Target sequence: MAAAFKALSDPVRVRLLSLIASHPGGEAYVNTLSSAFDLTGPTISHHLRVLRNAGLIDCERRGTWVFYWVIPSALERLSAVLNVPAKTVP

Starting binder sequence: LKERFRSFSLKQLEVVAVNMYFRTRDALKREGNYALLDFLYRLAKAADAGDRAAVAAVIDDLDSFSEDDRRFLRSELSVEYAFMLRLNQ

Co-folded model of the target and the binder:
Amino acid sequence: MAAAFKALSDPVRVRLLSLIASHPGGEAYVNTLSSAFDLTGPTISHHLRVLRNAGLIDCERRGTWVFYWVIPSALERLSAVLNVPAKTVP
Amino acid sequence: LKERFRSFSLKQLEVVAVNMYFRTRDALKREGNYALLDFLYRLAKAADAGDRAAVAAVIDDLDSFSEDDRRFLRSELSVEYAFMLRLNQ
Repeated sequence: MAAAFKALSDPVRVRLLSLIASHPGGEAYVNTLSSAFDLTGPTISHHLRVLRNAGLIDCERRGTWVFYWVIPSALERLSAVLNVPAKTVP
Repeated sequence: LKERFRSFSLKQLEVVAVNMYFRTRDALKREGNYALLDFLYRLAKAADAGDRAAVAAVIDDLDSFSEDDRRFLRSELSVEYAFMLRLNQ
């Protein structure tokens, strides 16, 4: 769990995670992600690798194209740590 | 529709076509619409290769599709365009 929060201590990685999670269809083509930043391809790839190594995202090669998605169990773990019980309405 | 596809740079078109292909692939297979699936694949490959002539030829093939197919593509293309605008602004 601490590795996930460490991976999200960078604003680029927070935005990458948000873009992947919100992309139509639940997965994002790597070039879609790259287009959102004024950063080099290798720099974006480094950030994605950090997120993947932390267990937050995974990827798949489809021919020459690479797609990323958020690992659902990772979102559940993060949500559980940050969850504040909702007030019950009598 | 042709004008919408032609308005993209090759880099934009590659992103749009790749996303559309993989997002719609399962639905088009279930419907048996392999011609439309093949169109999206060919568009993605041509744009990825930077082959302007191939892109133009693929876009011209839209004339062979039904109005229902073209309406479907227009709807899916609007999803991609909206997301691209958010990324750049």

The target is an HTH arsR-type domain-containing protein from Actinomycetes, possibly just one domain of it, and the binder is an 89-residue minibinder. The site on the target takes in helical residues such as L19, N31 and T32, loop residues including H23, P24 and Y29, and strand residues R62, W65 and F67. The binder meets it with helices 2, 3 and 5.

Nothing here has been measured: the structures and binding outcomes are all predictions. Each candidate makes one swap in the incumbent, the best binder so far, and is compared with it.

## Candidate 1: V15N

Problem: What happens when the binder's V15, on helix 2, becomes asparagine?

Solution: V15N raises predicted affinity and becomes the incumbent. Valine rests against target Y29, N31 and T32; asparagine keeps Y29 and N31. Elsewhere, binder N19 gains hydrogen bonds to target H23 and the Y29 backbone, and binder D48 gains one to target W65, while binder E14 loses its bond to target N31. A polar side chain may suit this partly polar patch, though the benefit could come through its neighbours.

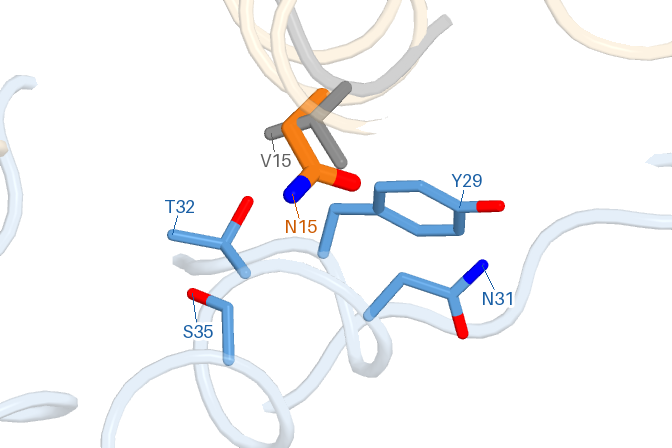
V15N beside target Y29, N31, T32 and S35, with the old side chain in gray, the new one in orange and the target's residues in blue. These views use one predicted model apiece and draw its polar contacts as dashes; the discussion ignores those that don't recur across predictions.

## Candidate 2: N19W

Problem: How does tryptophan fare at binder position 19, one turn along helix 2?

Solution: Predicted affinity is far lower with N19W, so asparagine stays. Its amide hydrogen-bonds to target H23, T32 and the backbone of Y29. Tryptophan keeps the H23 bond and reaches target P24, but gives up T32 and Y29. Binder R23 also loses its packing against target P24 and G25. The bulky ring probably disrupts a compact polar network.

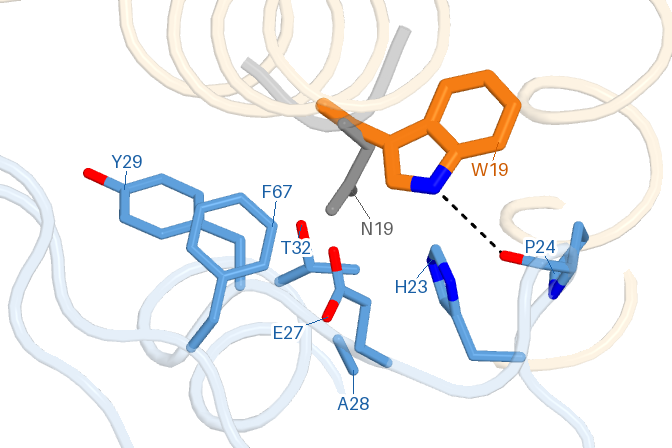
N19W with target H23, P24, Y29 and T32.

## Candidate 3: N19L

Problem: What about leucine at the same binder position?

Solution: N19L also sends predicted affinity far lower and is dropped. The model cannot place this binder reliably, so there are no new contacts to read. Leucine is close to asparagine in size, but its side chain cannot hydrogen-bond. Together with the tryptophan result, this suggests that the amide's bonds matter more than filling the space.

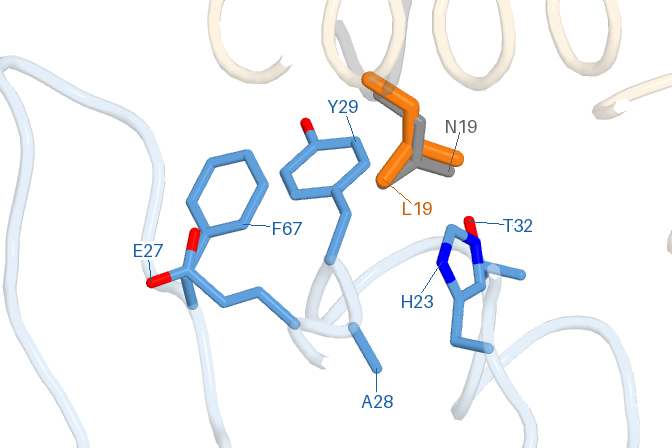
N19L with target H23, Y29 and T32.

## Candidate 4: F22L

Problem: What does leucine do in place of the binder's F22, on helix 2?

Solution: With F22L, predicted affinity is much lower, and the incumbent stands. Phenylalanine lies against target R62, W65 and F67, and no trustworthy arrangement emerges for the leucine version. A flat ring is a natural partner for aromatic side chains and arginine, and leucine probably covers them less well.

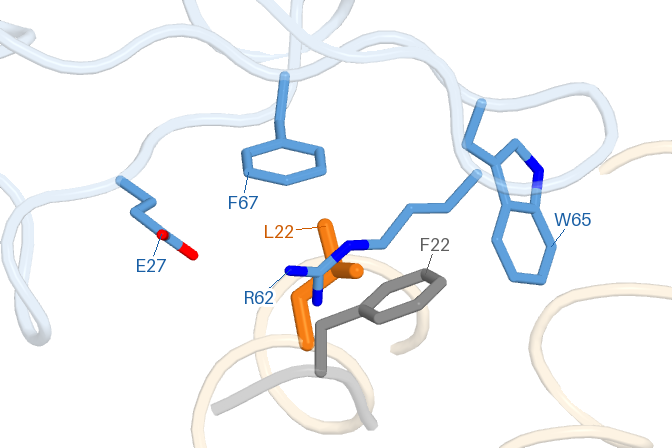
F22L with target R62, W65 and F67.

## Candidate 5: F83R

Problem: On helix 5, what follows from swapping the binder's F83 for arginine?

Solution: F83R gives a far lower predicted affinity and is not kept. The phenylalanine nestles among target L19, H23, P24 and T32, whereas the arginine version has no dependable docked structure. Putting a charge into this fairly nonpolar patch is likely costly, as is removing the ring.

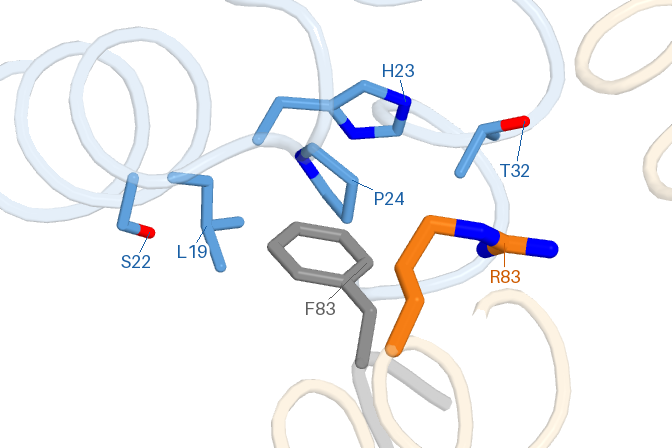
F83R with target L19, S22, H23, P24 and T32.

## Candidate 6: R86Y

Problem: Further along helix 5, how does tyrosine compare with the binder's R86?

Solution: Predicted affinity is lower for R86Y, so arginine remains. R86 hydrogen-bonds to target S18 and S22 and has a backbone-mediated bond with target R15. Tyrosine makes no consistent contact with the target, and binder D48 loses its bond to target W65. The long, flexible arginine seems better able to reach the serines.

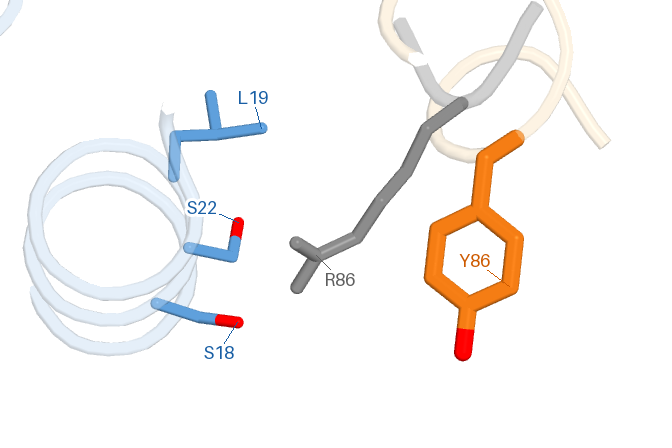
R86Y with target S18, L19 and S22.

## Candidate 7: N15S

Problem: What if the binder's N15 becomes serine?

Solution: N15S leaves predicted affinity about the same, and the incumbent keeps asparagine. Serine still touches target Y29 but no longer N31, while binder E14 picks up hydrogen bonds to target N31 and W65. These changes may offset each other. With asparagine ahead of valine and serine level with asparagine, the position appears to like small polar residues.

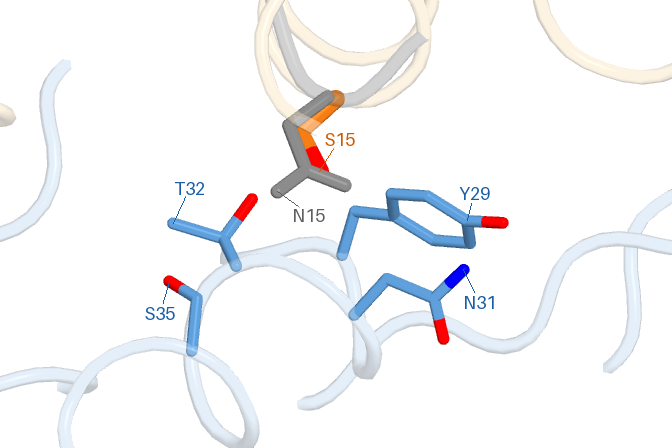
N15S with target Y29, N31, T32 and S35.

## Candidate 8: V79A

Problem: What is the effect of alanine in place of the binder's V79, on helix 5?

Solution: Predicted affinity is higher, making V79A part of the new incumbent. Both valine and alanine touch target P24, and after the swap binder E80 gains a hydrogen bond to target H23. The smaller side chain may let helix 5 settle more comfortably against this loop.

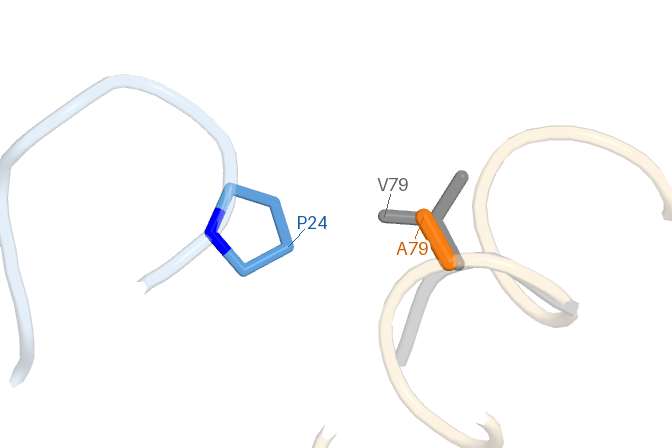
V79A with target P24.

## Candidate 9: F22H

Problem: How does histidine do at binder position 22?

Solution: F22H is set aside, with predicted affinity far lower. Histidine hydrogen-bonds to target E27 and R62 and still touches F67, but it loses phenylalanine's contact with target W65, which binder Y21 now meets. The new bonds apparently cannot make up for a larger, nonpolar ring.

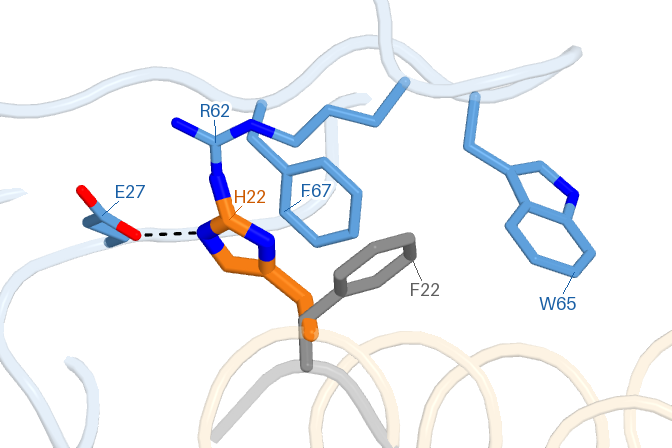
F22H with target E27, R62, W65 and F67.

## Candidate 10: V18L

Problem: What comes of replacing the binder's V18, on helix 2, with leucine?

Solution: Predicted affinity falls far lower with V18L, and valine stays. Valine fits against the target's aromatic Y29, W65 and F67. Leucine misses F67, and binder A44 loses touch with target W65. Both residues are hydrophobic, so shape is the likely issue: leucine branches further from the backbone.

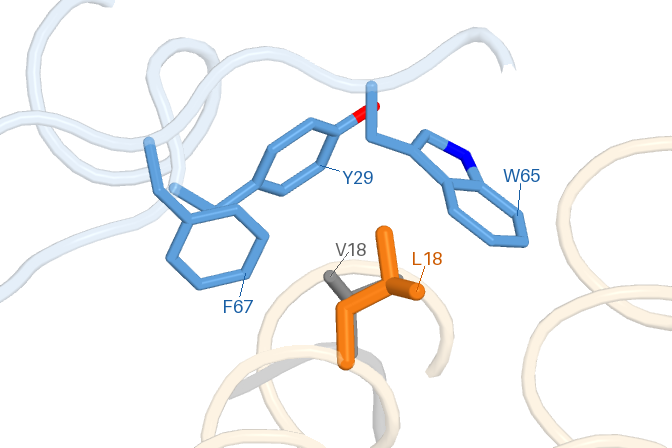
V18L with target Y29, W65 and F67.

## Candidate 11: E14R

Problem: What does reversing the charge at the binder's E14, on helix 2, do?

Solution: E14R brings higher predicted affinity and takes over as the incumbent. Glutamate packs against target Y29 and hydrogen-bonds to it. Arginine gives up that bond but lies against both Y29 and N31 of the target. Its long side chain may cover this surface better, though no new salt bridge appears to explain the gain.

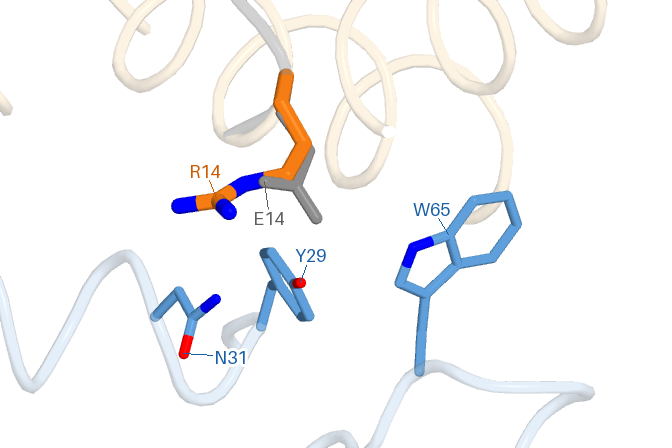
E14R with target Y29, N31 and W65.

## Candidate 12: F22L

Problem: With R14 and A79 now in the binder, how does leucine fare at position 22?

Solution: Once again, F22L has much lower predicted affinity and is discarded. This time there is a structure to read: leucine touches target R62 and F67 but not W65. Binder V18 loses target F67, and binder L87 loses its backbone-mediated bond with target R15. New contacts from binder N15 to target S35 and binder Y21 to target W65 do not compensate. Like histidine, leucine seems too small to span the patch.

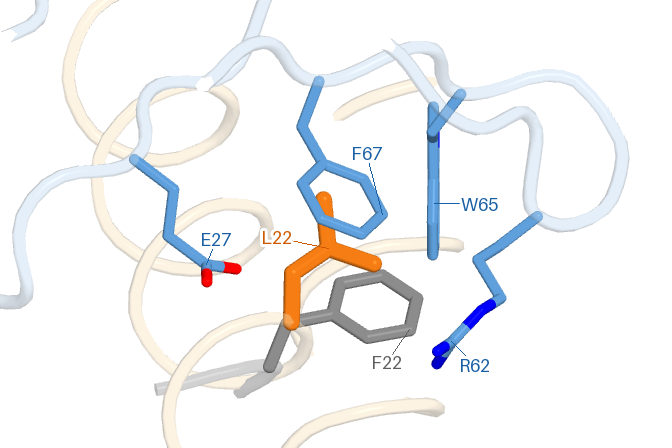
F22L in the updated binder, with target R62, W65 and F67.

## Candidate 13: A44F

Problem: On helix 3, what happens if the binder's A44 becomes phenylalanine?

Solution: A44F makes predicted affinity far lower, so alanine is retained. Alanine sits against target W65, as do binder Y41 and K45. With phenylalanine, the model finds no convincing way to dock the binder. There is probably no room for another ring here.

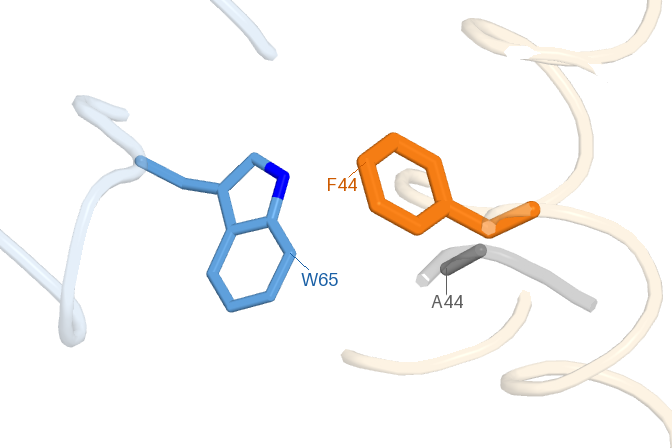
A44F with target W65.

## Candidate 14: V18I

Problem: How does isoleucine compare with valine at binder position 18?

Solution: Predicted affinity is essentially unchanged by V18I, and the incumbent holds. Isoleucine preserves the contacts with target Y29, W65 and F67, although binder R14 slips off target Y29. Unlike leucine, isoleucine shares valine's branch at the first side-chain carbon, which supports the idea that shape matters here.

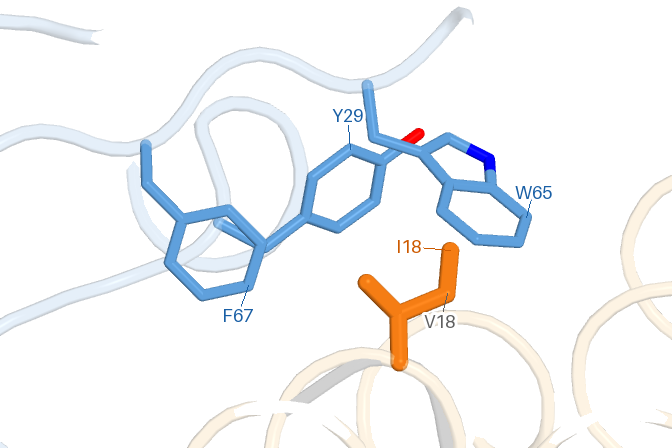
V18I with target Y29, W65 and F67.

## Candidate 15: R23Y

Problem: What does tyrosine do in place of the binder's R23, on helix 2?

Solution: For R23Y, predicted affinity is far lower, and the swap is rejected. Arginine lies along target P24 and G25 and hydrogen-bonds to the P24 backbone. Tyrosine keeps the packing but not the bond, and binder A79 loses contact with target P24. The stiff ring may both miss the backbone and nudge the loop away from helix 5.

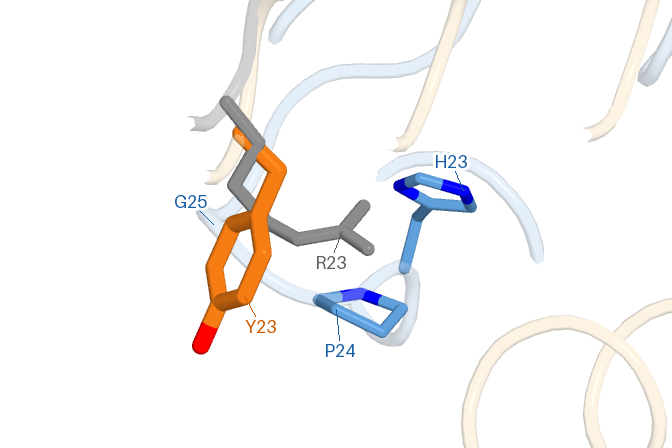
R23Y with target H23, P24 and G25.

## Candidate 16: D48Q

Problem: What changes when the binder's D48, on helix 3, becomes glutamine?

Solution: D48Q makes no real difference to predicted affinity, so aspartate stays. Aspartate hydrogen-bonds to target W65. Glutamine does too, while also packing against it and bonding to target T64. The added contacts bring no clear gain, and the negative charge appears dispensable.

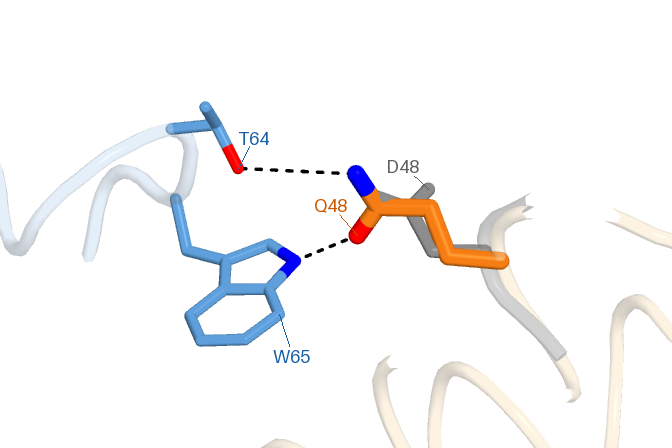
D48Q with target T64 and W65.

## The resulting binder

The best design carries V15N, V79A and E14R. Its predicted affinity is far higher than the starting binder's, and its interface is modelled with confidence.

Final sequence: LKERFRSFSLKQLRNVAVNMYFRTRDALKREGNYALLDFLYRLAKAADAGDRAAVAAVIDDLDSFSEDDRRFLRSELSAEYAFMLRLNQ

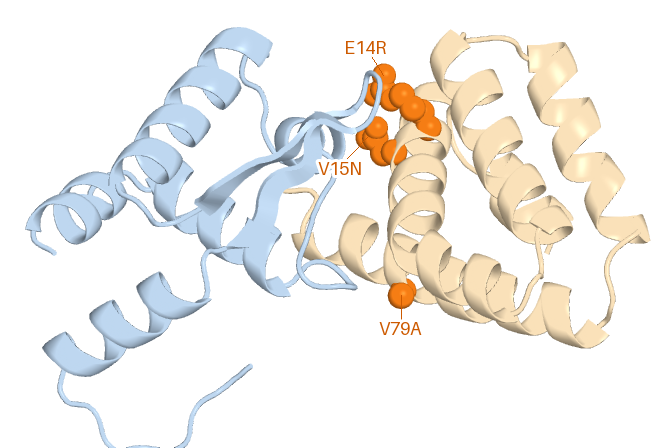
The final complex, with the target in pale blue, the binder in pale orange and the side chains that differ from the start as orange spheres.

## What this target wants

The predictions favor a binder whose helix 2 fits the target's aromatic patch closely. That means phenylalanine at binder position 22, against target R62, W65 and F67, and valine or isoleucine at 18, against target Y29, W65 and F67. On helix 3, they favor a small alanine at 44 beside target W65, with either aspartate or glutamine at 48.

Around the target's H23 to T32 stretch, they favor asparagine at binder position 19 for its hydrogen bonds, arginine at 14 and 23, and a small polar residue at 15. On helix 5, the preferred residues are alanine at 79 against target P24, phenylalanine at 83 against target L19, H23 and P24, and arginine over tyrosine at 86, although R86 is not among the final model's contacts.

The same predictions argue against leucine at binder positions 18, 19 or 22, histidine at 22, bulky rings at 19, 23 or 44, and arginine at 83. Extra contacts alone do not ensure higher predicted affinity, and the favored swaps leave the aromatic packing and the N19 hydrogen bonds intact.